Student: The target is NAD(P)H-dependent oxidoreductase subunit E from Bacillota.

Target sequence: MKVEMDKVDEIIEKYIHEDAPYVPLLHDINSEFRYLPKEALKRVAQRLEVPLSHLFNLATFYKCFSLVPRGENEIQVCMGTACHVKGSPRILERLCHKFQIEPGEATADQKFTLETVNCVGACALGPLVIINDKYEGRLSYKKIDKLLEGYHEENKKSS

Starting minibinder: SINWRQLSADFLDFVESLYYMAKKRGDEKDVERFMAYIKIIKDLRKRMKEGGVTLEEQREIRRDILKILKELKKNPNLDKDDRRIIKRFERILN

A model of the two together, with the target as the first chain:
Amino acid sequence: MKVEMDKVDEIIEKYIHEDAPYVPLLHDINSEFRYLPKEALKRVAQRLEVPLSHLFNLATFYKCFSLVPRGENEIQVCMGTACHVKGSPRILERLCHKFQIEPGEATADQKFTLETVNCVGACALGPLVIINDKYEGRLSYKKIDKLLEGYHEENKKSS
Amino acid sequence: SINWRQLSADFLDFVESLYYMAKKRGDEKDVERFMAYIKIIKDLRKRMKEGGVTLEEQREIRRDILKILKELKKNPNLDKDDRRIIKRFERILN
């Protein structure tokens, strides 16, 4: 994913004279790129004259930040109690195997980010995933495989 | 003794992170609450001049931060990690 450093510098300029601006500054960078690029953090550390390790500590300590790019499509598997009983762990296992990743990671082709979430308030529809904010319930292996086919067909062309 | 400048910066970072998470989940009530807390913390930090902080100012800052922590403890949307952080701040201030 390409990082436009002039956007990073524009964001830094909003905060360079602010007192203790780190979380709002990192938030704006994370919102712009949907993660915290390493080169952006290096630029922030240089411009604000703070240790890069401090910025990494903030980025890893707080849940609102991600140090890794999100895939084009975000898949969140609900692991709430009702969904768990209905088979969400098996759906999660199938996705991990199919994508060759663990939860919290993006696929090598950067098409997907796979995550788990606890309760989303719709566990009666379990097993439930959320794909790009769209709820997909009552999943089976066949249904999840079919949902993913559209993304794989596009992927076959980009060799 | 307490480094009030560093403690208030760390507390501001924490409340800012709560604000971001509330915005992400679309919780307008929490967004307004956390914005108000952020304004209180920023005002406290403005009053911390380079010449130091008097004992009366230290008591006021401590009281205001503890009041915000008390409100955060009541918030059902905070998870166990957030509550652990709240406990750490309470330990330092009490």

Tutor: All the structures and binding outcomes we discuss are computed predictions, and none is a measurement.

Student: Is a binder mutant with methionine in place of Asp13 and isoleucine in place of Ser17 likely to bind less well?

Tutor: Yes, it is predicted to bind far worse. In the binder's first helix, Asp13 rests against the target's Val23 and Tyr62, and Ser17 against that same tyrosine. With both made hydrophobic, no reliable bound arrangement emerges, and the blame can't be divided between them.

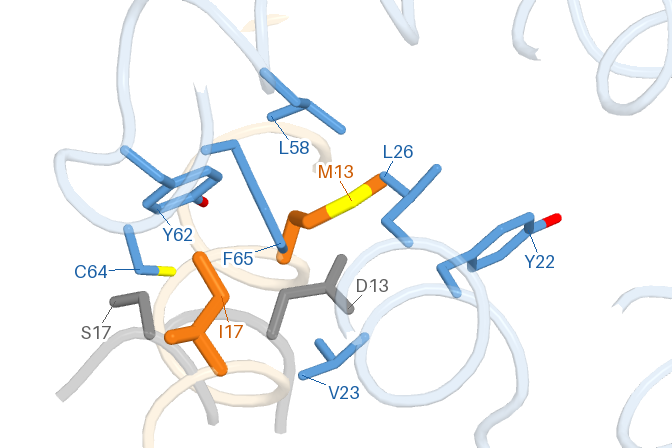
Methionine in place of Asp13 and isoleucine in place of Ser17, with old side chains gray, new ones orange, and target residues including Val23 and Tyr62 blue. Each close-up shows one of several predicted models, with close polar atoms joined by dashes; the discussion ignores those that don't recur across predictions.

Student: Does phenylalanine in place of Asp13 tend to improve or spoil binding?

Tutor: It tends to spoil it, in the prediction. Aspartate's contacts with target Val23 and Tyr62 give way to an uncertain placement of the binder. Perhaps a large, nonpolar ring doesn't fit there.

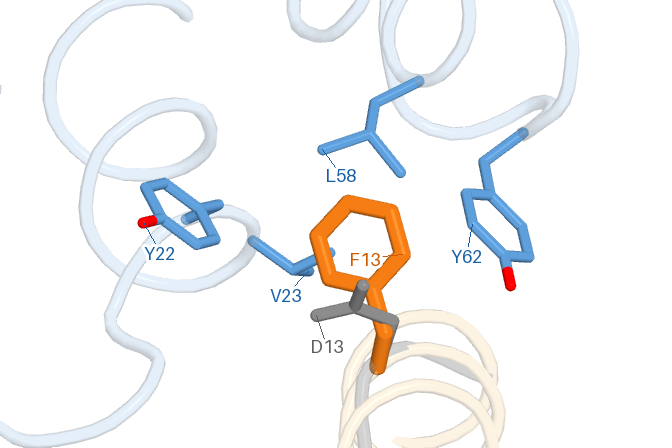
Phenylalanine in place of Asp13, overlaid on the earlier design's pose, with target Tyr22, Val23, Leu58 and Tyr62.

Student: Tell me what valine in place of Asp13 does to the interaction.

Tutor: It is expected to loosen it greatly, and again the binder can't be placed with confidence. Valine is much smaller than phenylalanine, so bulk alone seems not to be the trouble. This spot beside target Val23 and Tyr62 may need polarity. The starting design remains the running best.

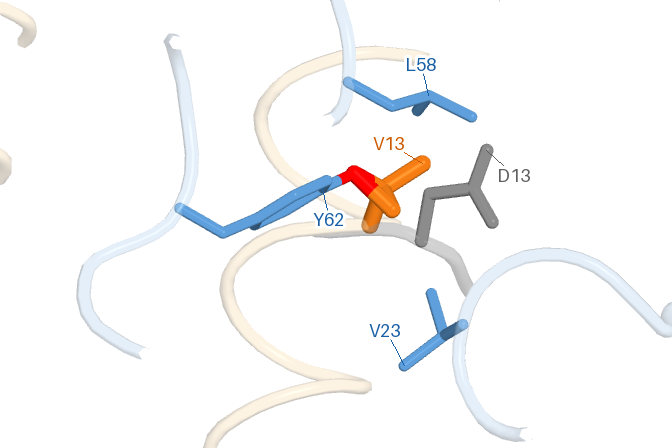
Valine in place of Asp13, with target Val23, Leu58 and Tyr62.

Student: Would the binder bind better or worse with threonine in place of Ser8 and tryptophan in place of Glu16?

Tutor: Better, by prediction, and this becomes the running best. Binder position 8 makes no lasting contact either way. Tryptophan lies against target Val23 and Pro24, as glutamate does, and its broad ring plausibly suits those nonpolar residues better, though neither replacement is tested alone. Binder Asp13 also leaves target Tyr62 and gains a hydrogen bond to the backbone of target Val23.

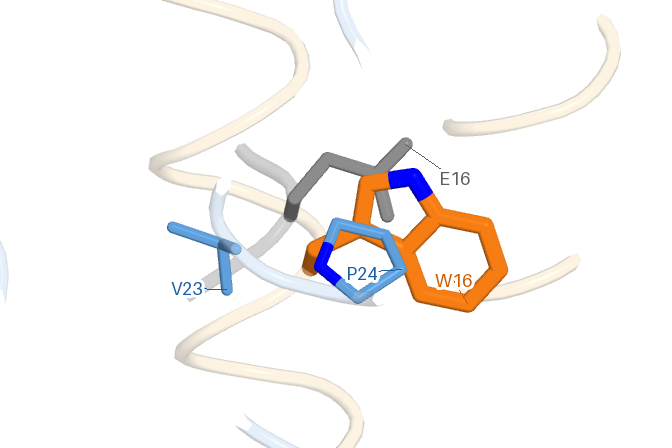
Tryptophan in place of Glu16, with target Val23 and Pro24.

Student: True or false: compared with the running best, valine in place of Tyr20 plus tyrosine in place of Arg45 changes binding very little.

Tutor: False; predicted binding deteriorates sharply. Binder Tyr20 covers target Val23, Pro24 and His27, whereas valine meets target His27 and Cys64. In the binder's second helix, Arg45 forms a salt bridge with target Asp19, which tyrosine only grazes. Either loss could matter, and new contacts from binder Leu12 and Asp13 around target Pro21 don't compensate.

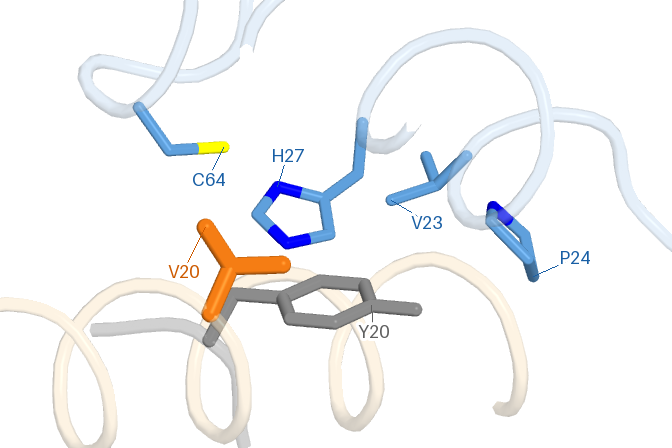
Valine in place of Tyr20, with target Val23, Pro24, His27 and Cys64.

Student: Is arginine in place of Gln6 likely to harm binding?

Tutor: No, it is predicted to help, and it joins the running best. Neither side chain at this first-helix position holds a contact with the target. Binder Asp13 newly touches target Leu58, but the contacts don't really explain the gain.

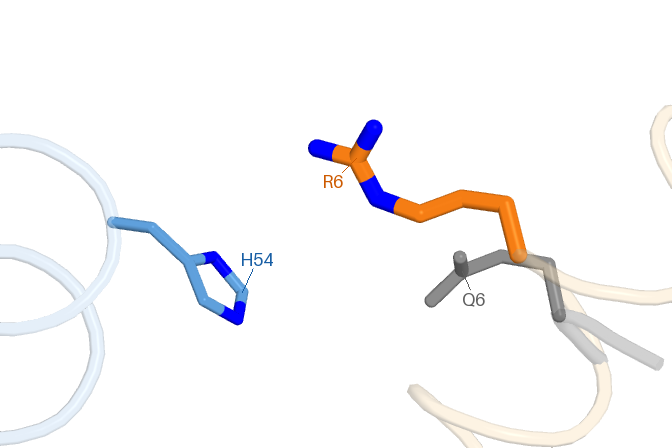
Arginine in place of Gln6, with target His54.

Student: Could you tell me whether isoleucine in place of Phe14 improves or spoils binding?

Tutor: It spoils the modelled binding. Phe14, in the binder's first helix, lies against target Tyr62 and shares a backbone hydrogen bond with it. Isoleucine keeps the packing but loses that bond, and binder Asp13 loses its bond to target Val23. Trading a flat ring for a branched side chain may shift how the helix sits.

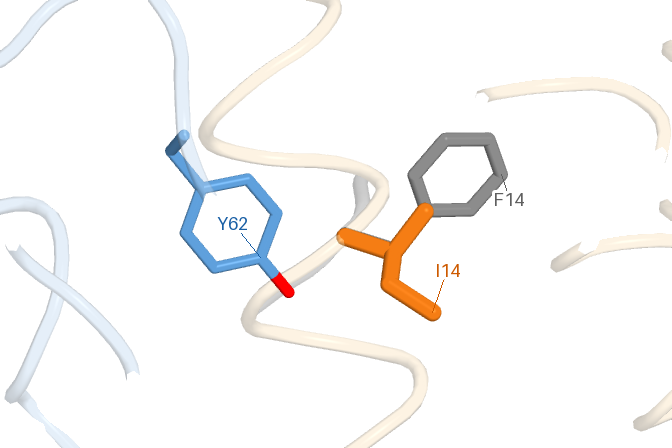
Isoleucine in place of Phe14, with target Tyr62.

Student: What does tyrosine in place of Ser17 do to the interaction?

Tutor: It tightens the predicted interaction, so this mutant is the new running best. Serine reaches only the target's Tyr62, while tyrosine extends along that loop to Lys63 and Cys64 too. The ring probably covers surface that the short serine leaves open.

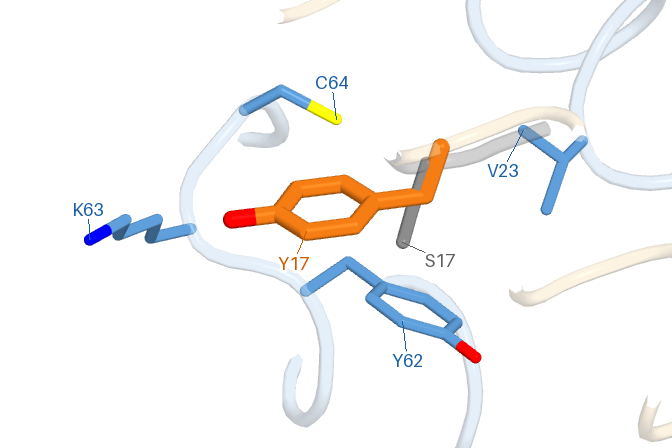
Tyrosine in place of Ser17, with target Val23, Tyr62, Lys63 and Cys64.

Student: Would binding be better or worse with alanine in place of Leu12?

Tutor: Neither; it is expected to be similar, so leucine stays. From the first helix, leucine only brushes target Asp19 and Ala20. Alanine settles against target Pro21, and binder Asp13 adds contacts with target Pro21 and Tyr22. Extra contacts don't necessarily make a better design.

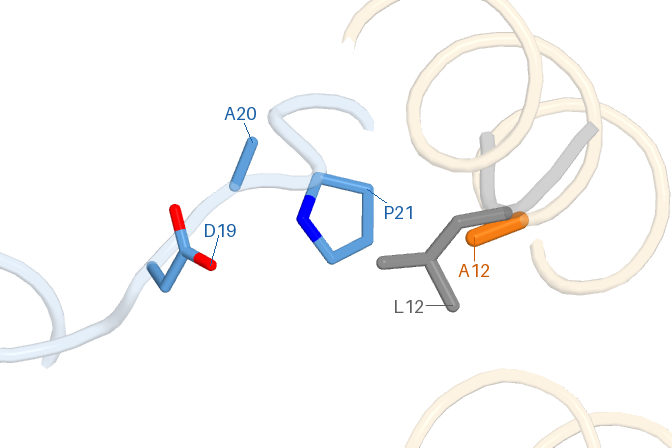
Alanine in place of Leu12, with target Asp19, Ala20 and Pro21.

Student: True or false: phenylalanine in place of Tyr20, with isoleucine in place of Val31, changes binding very little.

Tutor: True, as modelled, and neither is kept. Phenylalanine covers target Val23, Pro24 and His27 just as tyrosine does, suggesting that the ring matters more than its hydroxyl. Position 31, in the binder's second helix, has no stable contact before or after.

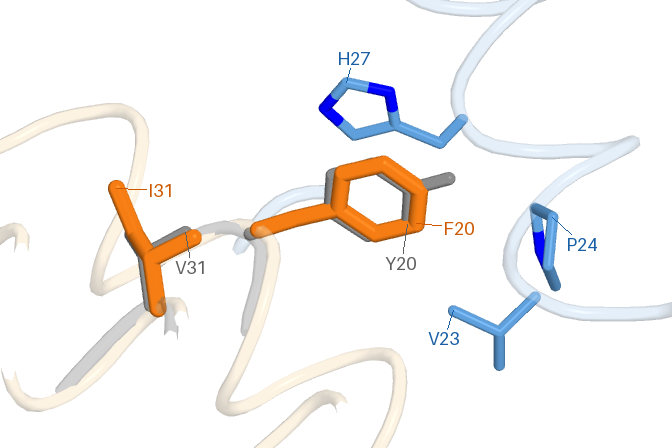
Phenylalanine in place of Tyr20 and isoleucine in place of Val31, with target Val23, Pro24 and His27.

Student: Is phenylalanine in place of Ala9 likely to be harmful?

Tutor: Yes, the predicted harm is large. This first-helix alanine hardly reaches target Ala20. Phenylalanine presses against target Ala20, Tyr22 and His54, while binder Asp13 loses its hydrogen bond to target Val23. The ring may act as a wedge, disturbing the neighbouring fit.

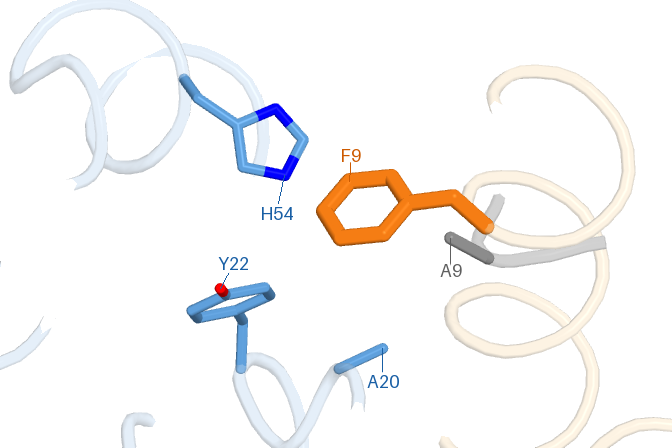
Phenylalanine in place of Ala9, with target Ala20, Tyr22 and His54.

Student: Do valine in place of Asp10 and glutamate in place of Asp79 tend to improve or spoil binding?

Tutor: They seem to do neither in the prediction, and aren't carried forward. Binder position 10 skims target Tyr62 either way, and position 79, in a binder loop, keeps its salt bridge with target Lys63. Binder Asp13's hydrogen bond to target Val23 disappears at no evident cost.

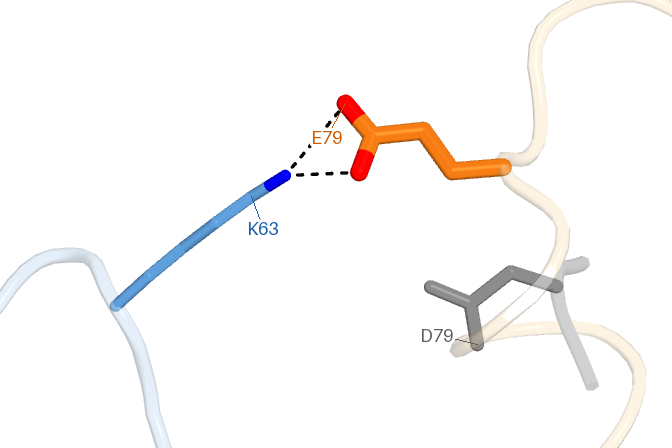
Glutamate in place of Asp79 in the double mutant, with target Lys63.

Student: Say what glutamate in place of Asp79 does on its own.

Tutor: Nothing notable; the computed interaction holds, and aspartate stays. Both acids pair with target Lys63, whose flexible side chain can presumably accommodate the difference in length.

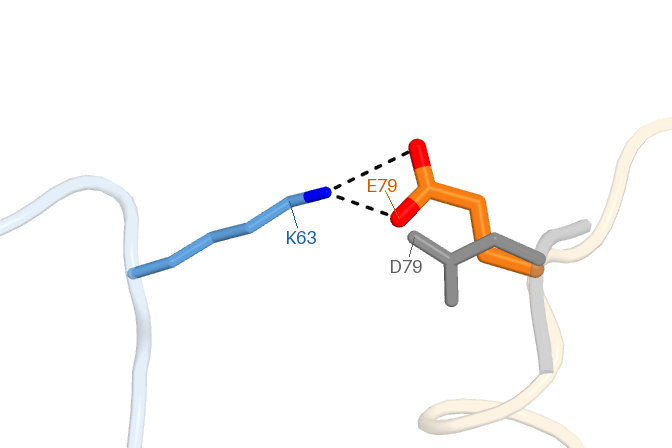
Glutamate in place of Asp79, with target Lys63.

Student: Would the binder do better or worse with glutamate in place of Arg45?

Tutor: Worse, according to the prediction. The salt bridge with target Asp19 vanishes, and glutamate, negative like that aspartate, finds no steady partner. Binder Phe14 also loses its hydrogen bond with target Tyr62, and gains around target Pro21 and Tyr22 don't offset the losses. Together with the mutant carrying tyrosine here, this suggests a positive charge is useful.

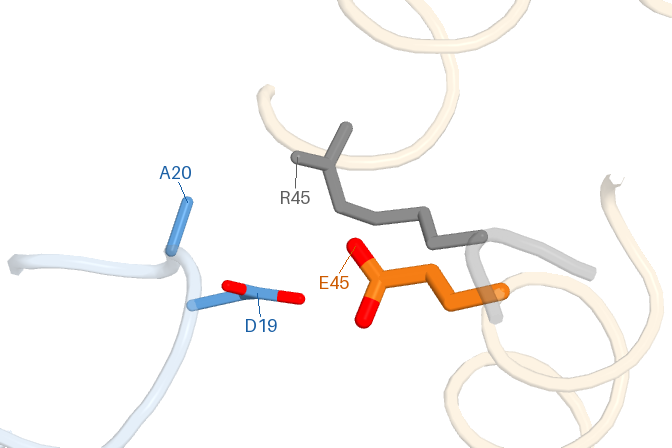
Glutamate in place of Arg45, with target Asp19 and Ala20.

Student: True or false: against the running best, serine in place of Asp13 makes little difference.

Tutor: True; predicted binding is about the same, and aspartate is retained. Aspartate packs against target Val23 and bonds to its backbone, while serine only lightly touches target Val23, Leu58 and Tyr62. So neither the charge nor that bond looks essential. Being small and polar may be enough.

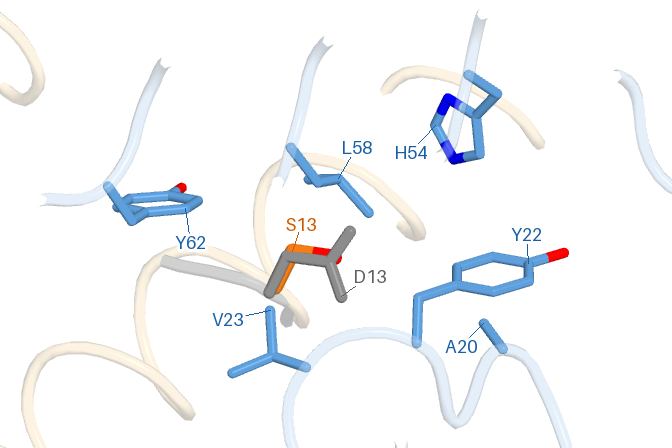
Serine in place of Asp13, with target residues including Val23, Leu58 and Tyr62.

Student: Is glutamine in place of Leu12 likely to hurt binding?

Tutor: No, it is predicted to be neutral, and isn't adopted. A faint contact with target Asp19 and Ala20 becomes a faint one with Pro21, and binder Asp13 gains packing and a backbone hydrogen bond at target Tyr22. As with alanine, the position appears tolerant.

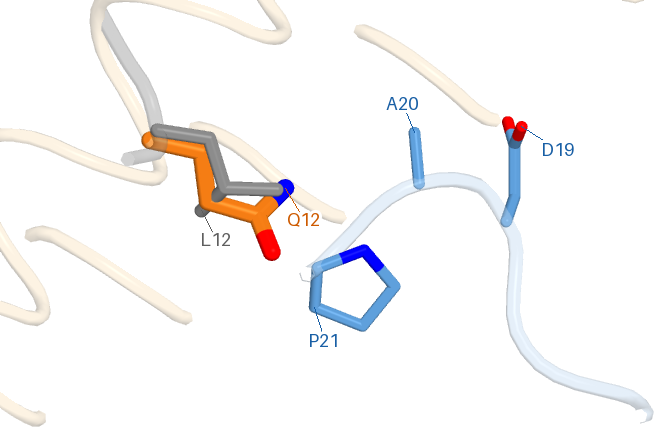
Glutamine in place of Leu12, with target Asp19, Ala20 and Pro21.

Student: Does isoleucine in place of Asp13, with asparagine in place of Lys42, improve or spoil binding?

Tutor: It is expected to spoil it badly. Isoleucine contacts target Tyr22, Val23, Leu58 and Tyr62 but can't make aspartate's hydrogen bond, and binder Phe14 loses its bond with target Tyr62. In the binder's second helix, position 42 gives up a glancing contact with target Glu18. The other hydrophobic replacements at 13 make isoleucine the likelier cause, though this mutant doesn't isolate it.

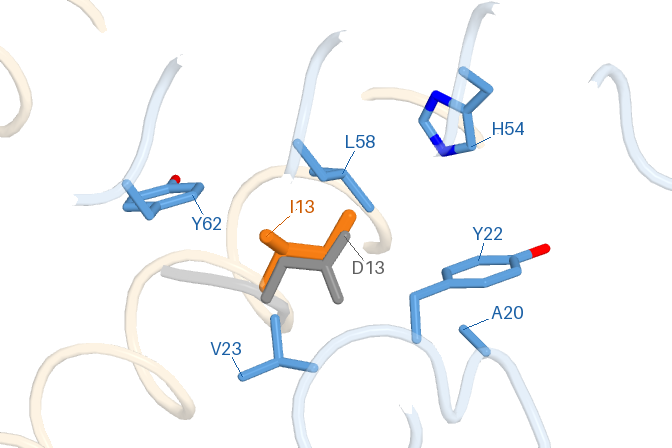
Isoleucine in place of Asp13, with target residues including Tyr22, Val23, Leu58 and Tyr62.

Student: What does asparagine in place of Asp10 do to the interaction?

Tutor: Little; the modelled interaction holds, and the running best is unchanged. Both side chains merely graze target Tyr62, so the charge seems dispensable. Binder Asp13 again loses its bond to target Val23 without apparent penalty.

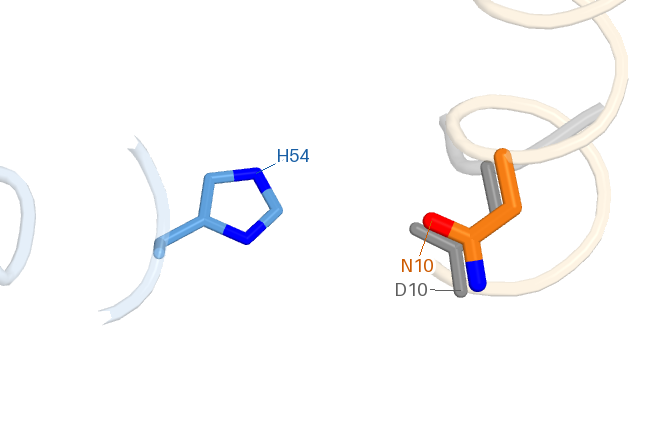
Asparagine in place of Asp10, with target His54.

Student: Which design is best overall?

Tutor: The one with arginine in place of Gln6, threonine in place of Ser8, tryptophan in place of Glu16 and tyrosine in place of Ser17. It is predicted to bind far better than the start, with a confidently modelled interface.

Its sequence: SINWRRLTADFLDFVWYLYYMAKKRGDEKDVERFMAYIKIIKDLRKRMKEGGVTLEEQREIRRDILKILKELKKNPNLDKDDRRIIKRFERILN

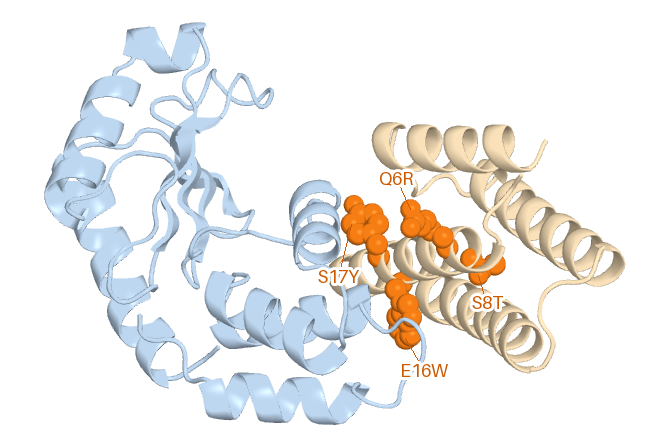
The whole final complex, with the target pale blue, the binder pale orange and the side chains that differ from the start as orange spheres.

Student: So what does this target want from a binder?

Tutor: The predictions favor aromatic side chains along the binder's first helix: Phe14 at target Tyr62, Tyr17 along target Tyr62 to Cys64, and tyrosine or phenylalanine at 20 over target Val23, Pro24 and His27. Binder Trp16, on target Val23 and Pro24, fits that pattern, though its gain is shared with Thr8. Binder Arg6 is favored for reasons the contacts leave unclear.

Around that core, the favored design pairs binder Arg45 with target Asp19 and either acid at binder position 79 with target Lys63. Binder Ile85 rests on target Phe61, but is never varied. Binder positions 10 and 12 tolerate the replacements tried.

The predictions also favor a small, polar residue at binder position 13, either aspartate or serine. They argue against hydrophobic side chains there, a bulky ring at 9, giving up the ring at 14 or probably at 20, and reversing the charge at 45.